Student: The target is 2-oxo-4-hydroxy-4-carboxy-5-ureidoimidazoline decarboxylase from Betaproteobacteria, and the design is a 68-residue minibinder.

Target sequence: MPSHAHRFDLQALNAMDCDAFVAALGPTFENSPWVARSAWSLRPFATIDALHEAMLDVVRRAPDAQQLAFLCGHPELAGREAQSGTMTAESVGEQGSAGLNALSREEMAEIQRLNRVYRERHGFPFIIAVRRSTKGQIFEALRSRAAESTEAERRAALTQIGLITRGRIDTLLGASISQGAVHA

Starting binder: SREEIFEEYVREARALFARYAEKGVTPIQSGGEVQFIADDPELFGLVDEAERRHARIVEKYREKMRRQ

Predicted structure:
Amino acid sequence: MPSHAHRFDLQALNAMDCDAFVAALGPTFENSPWVARSAWSLRPFATIDALHEAMLDVVRRAPDAQQLAFLCGHPELAGREAQSGTMTAESVGEQGSAGLNALSREEMAEIQRLNRVYRERHGFPFIIAVRRSTKGQIFEALRSRAAESTEAERRAALTQIGLITRGRIDTLLGASISQGAVHA
Amino acid sequence: SREEIFEEYVREARALFARYAEKGVTPIQSGGEVQFIADDPELFGLVDEAERRHARIVEKYREKMRRQ
């Protein structure tokens, strides 16, 4: 097997013990290995959709305080790196991004202000999947969602996390699925 | 050293980012990684290009780090 620890197929995931499953899938949910740990007991998963939905349901069914902690563990848009610890190969592209935003000074100040407004109003950071969004769409989403009710924003944040985490899972299984991707 | 390799990455990444920012493709920190956003949808092809080029830079310097 290749040494790429993030490449698995679904059959292999279903056969793992809990610790192996958490090591493989835990990173897909930000700082929340408990999500994969809880989902492990629901194996076997018939499809990637079933796996992903089971993991999302673990979050949705968690006590409110645990959901809030989960949301608060996400890095802010255009914020400083959330990474800590020793510099590693994985730090390249993440921690070294300080000062790598090419936003103007005014744009950075506005995002920082809107992030603060969002956090003060809702109690957790603004979360958005940015793929295929324009800069204008992202600023508009931040402004409009800062004004929404906190109940609506808890749901909106989980929707965005669904998009982010599905992309991460597809990447892990996409390398494995490329060996048999047409069999459905 | 790891510090020197990281500084080399930052210099090369900043040069790439400046070129794309001039074209309306802005690097931004999102989800703990650098991602790219466009001024308008016509530029999404350039976003894909920027992503590919940055990914090659990241892999180059991650490999150098692993050899430390």

Where does the binder sit?

Tutor: Its two helices and two strands lie across the target's surface around A78 to L103 and V130 to I138. All the structures and effects on binding here come from computer prediction, not from measurement. Each round changes the binder and is compared with the parent, the best design so far.

Student: What happens with D39Y+R62Q?

Tutor: Predicted affinity falls sharply, with no reliable pose. In the parent, loop residue D39 forms a salt bridge with the target's K135, and R62 in the second helix hydrogen-bonds to the target's backbone at A89, E90 and V92. Both charges go at once, so neither change can be singled out.

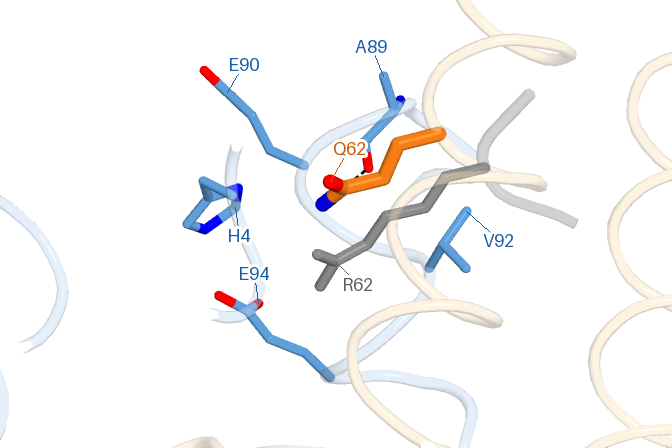
R62Q near target A89, E90 and V92, with the old side chain gray, the new one orange and target residues blue. Throughout, dashed lines are the polar contacts of just the one model drawn; a bond that most other predictions lack is treated as absent in the text.

Student: And D39E?

Tutor: It is predicted to be harmless, ranking about level, and the parent stays. The longer glutamate still pairs with target K135, suggesting that this bridge tolerates some extra reach.

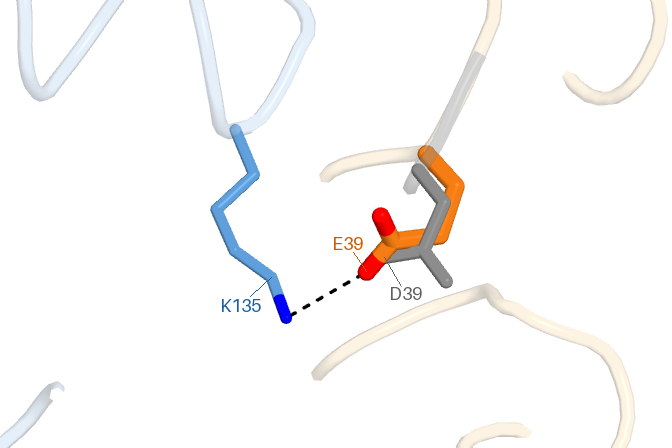
D39E beside target K135.

Student: What about Y9F+I37R?

Tutor: The pair ranks far lower and has no dependable placement. Y9, in the first helix, rests on target V92 and G93, while I37, in the second strand, nestles against target V130, K135 and I138. Arginine may suit that largely greasy patch poorly, but Y9's hydroxyl disappears too.

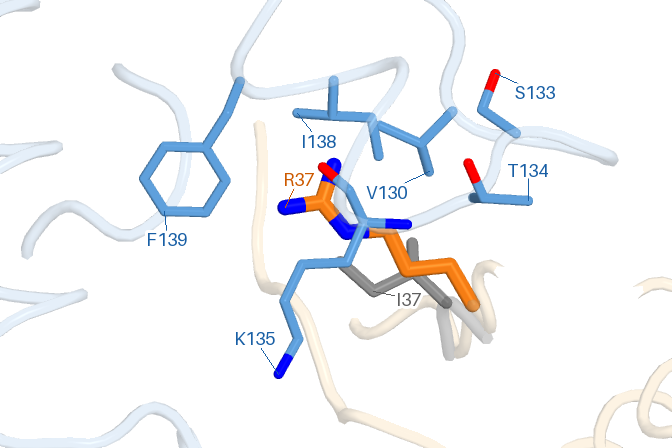
I37R laid onto the parent's pose, near target V130, K135 and I138.

Student: How does E51S fare?

Tutor: It is predicted to impair binding. E51, in the second helix, has a salt bridge with target R131, whereas the short, neutral serine makes no consistent contact. The pose shifts, and binder S30 leaves target V130 for E76 and L77. Binder D48 picks up R131, apparently without making up the loss.

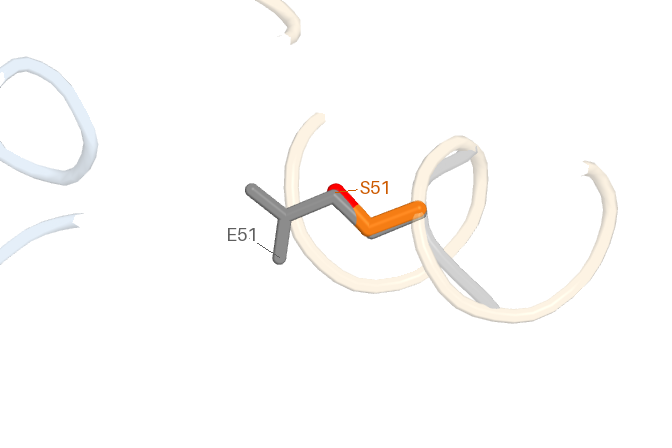
E51S with the old binder laid onto the new pose, and no target residue near enough to draw.

Student: And A38S?

Tutor: Predicted affinity falls steeply, leaving no trustworthy pose. A38, in the second strand, hydrogen-bonds to target K135 backbone to backbone. Serine could do that too, so the contacts don't explain the result.

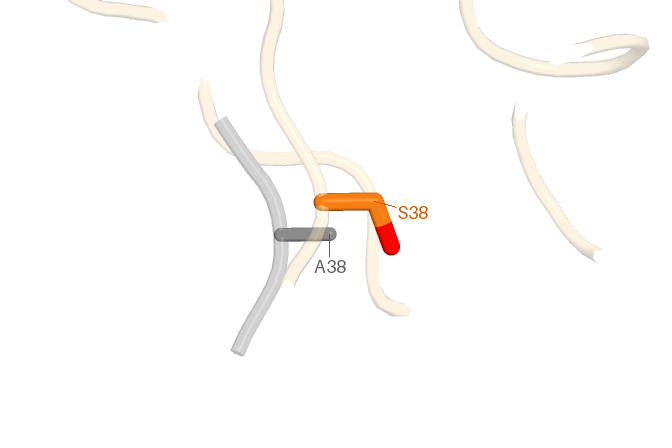
A38S, with no target residue within drawing range.

Student: What does I37N do?

Tutor: It is predicted to be very harmful, and no convincing complex emerges. Asparagine is near isoleucine in size but polar. The likely lesson is that target V130, I138 and the carbon chain of K135 want a hydrophobic partner, which also fits the round with I37R.

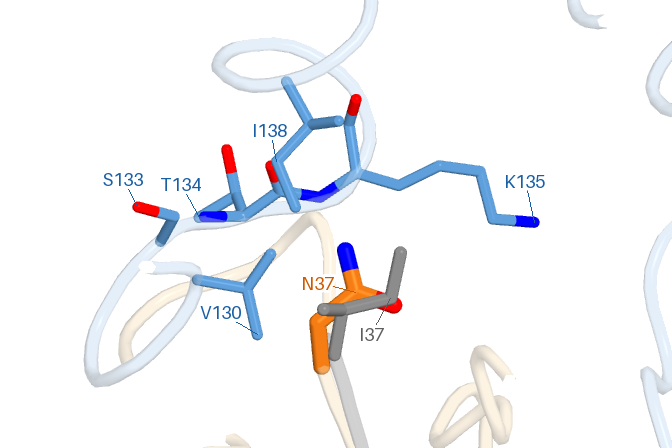
I37N placed on the parent's pose, among target V130, K135 and I138.

Student: What about Q29K+F44L?

Tutor: Together they rank much lower, without a settled pose. Q29, in the first strand, hydrogen-bonds to target A78, E81 and N101. F44, in the second helix, covers target R132, S133 and T134. Either the new charge or the lost ring could be responsible.

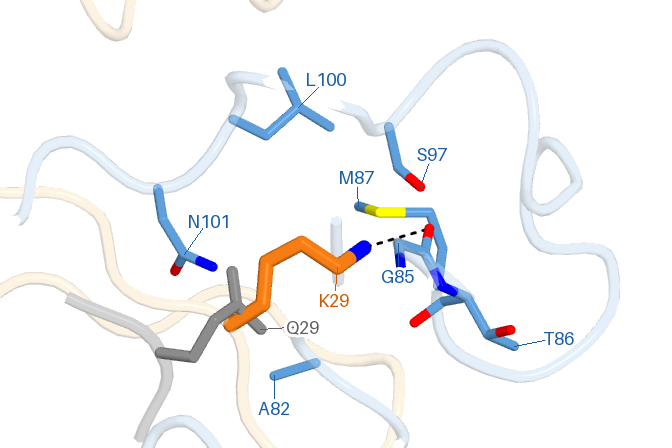
Q29K near target M87, S97 and N101.

Student: And F6L?

Tutor: Predicted affinity rises, and this becomes the parent. In the first helix, leucine keeps phenylalanine's contacts with target M87 and G96 but gives up Q95. A smaller hydrophobic group may fit more easily. Contacts appear elsewhere, including binder D48 with target R131, but the same ones accompany D39E without benefit, so they are a weak explanation.

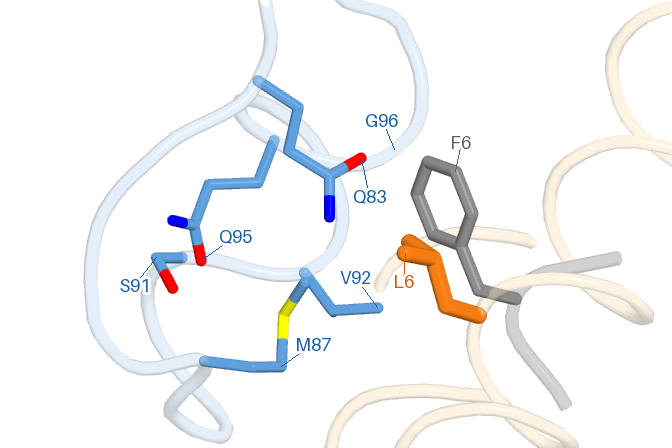
F6L beside target M87, Q95 and G96.

Student: How does P27A do?

Tutor: It ranks higher and is carried forward with F6L. In the first strand, alanine keeps the backbone hydrogen bond to target A102, though proline's packing there is lost. Binder V34 now meets target L100, and binder V58 and Y61 meet V92, while a few other contacts drop away. Removing proline's ring may let the strand settle better.

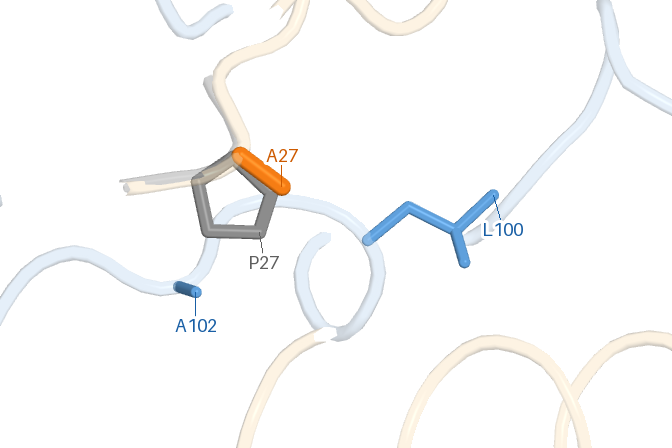
P27A next to target L100 and A102.

Student: What happens with F17W?

Tutor: This change is predicted to be harmful, so the parent stands. F17, in the first helix, lies against target L100. Tryptophan keeps that contact and adds S97, but binder V34 loses L100, and V58 and Y61 lose V92. The bigger ring seems to disturb the surrounding packing.

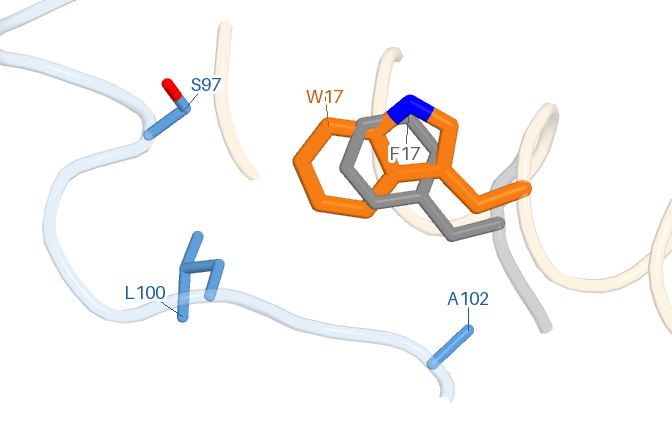
F17W by target S97 and L100.

Student: And A27W+R66F?

Tutor: The pair is predicted to impair binding severely, with no credible pose. A27 is bonded to the backbone of target A102, while R66, near the end of the second helix, only grazes target A89. Tryptophan might crowd the strand pairing, but the two changes can't be separated.

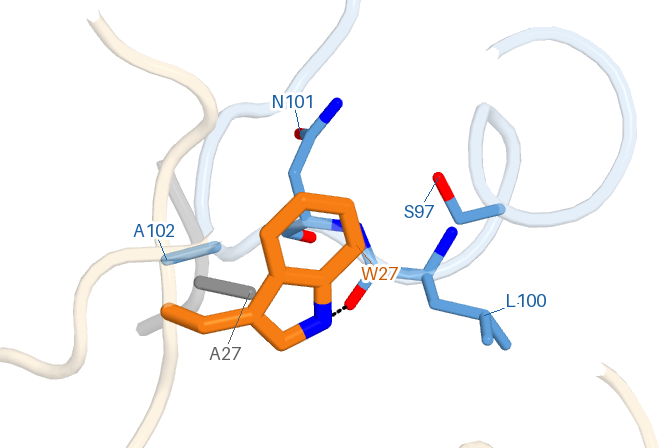
A27W near target L100, N101 and A102.

Student: What about F44W?

Tutor: It ranks lower. Tryptophan still touches target R132 and S133 but loses phenylalanine's contact with T134. The larger ring perhaps lies less comfortably along this loop.

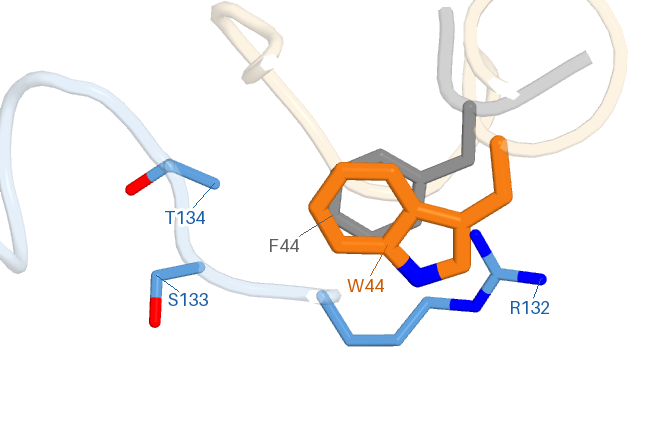
F44W alongside target R132, S133 and T134.

Student: And P41F?

Tutor: Predicted affinity is essentially unchanged, and the parent is retained. Early in the second helix, phenylalanine keeps proline's contact with target T134 and reaches Q137. Binder Q29 and S30 lose some packing, although S30 gains a hydrogen bond to target A78, so gains and losses may cancel.

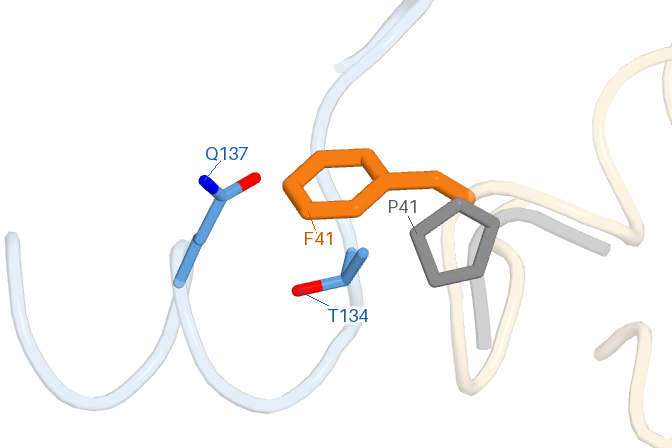
P41F beside target T134 and Q137.

Student: How does T26Y+Q29M turn out?

Tutor: It is predicted to improve binding and becomes the parent. In the first strand, tyrosine keeps threonine's packing on target L103 and K135, but loses A102 and the hydrogen bond to K135. Methionine preserves the backbone-mediated bonds to target A78 and N101 and adds packing on E81.

The pose also shifts. Binder E33 gains a salt bridge with target R168, and binder S30 and A38 bond to the backbone of target I128 and S133, respectively. Binder R2 releases target M87, and Y9 leaves V92 and G93. The new seating may explain the gain, but neither change can be credited alone.

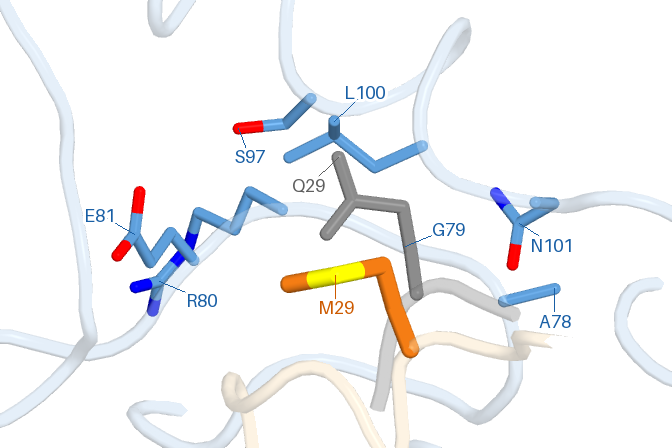
Q29M among target A78, E81, L100 and N101.

Student: What does D39F do?

Tutor: Predicted affinity falls a long way, with no reliable pose, and the change is dropped. Phenylalanine cannot form aspartate's salt bridge with target K135. Since glutamate is tolerated, while tyrosine also appears in a much lower-ranking design, this position probably needs a negative charge.

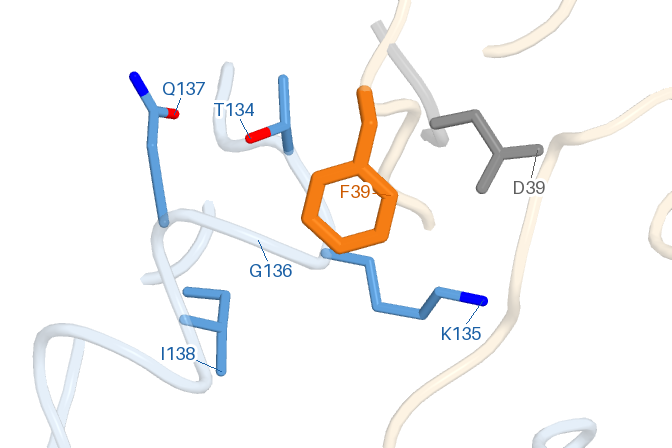
D39F overlaid on the parent's pose, near target T134, K135 and Q137.

Student: Which design is best overall?

Tutor: The one carrying F6L+T26Y+P27A+Q29M. It ranks far higher than the start, and its interface is predicted with confidence.

Final binder: SREEILEEYVREARALFARYAEKGVYAIMSGGEVQFIADDPELFGLVDEAERRHARIVEKYREKMRRQ

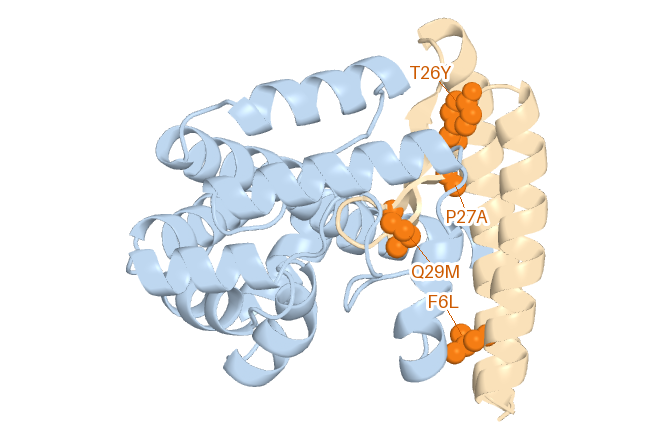
The final complex, with the target pale blue, the binder pale orange and side chains that differ from the start as orange spheres.

Student: So what does this target want from a binder?

Tutor: The predictions favor strands held by backbone hydrogen bonds, from binder positions 27, 29 and 38 to target A102, A78 and K135. They favor alanine at 27 and 38, and tyrosine at 26 together with methionine at 29. Hydrophobic packing should come from isoleucine at 37 against target V130 and I138, leucine at 6 against M87, and phenylalanine at 17 and 44 against L100 and the R132 loop.

They also favor acidic side chains facing the target's positive charges, most clearly at 39 opposite K135. Glutamate at 51 is worth keeping, and in the final model binder E33 and D48 pair with target R168 and R132. Position 41 has some latitude. The changes to avoid are a polar residue at 37, serine at 38 or 51, an aromatic ring at 39, and tryptophan at 17 or 44.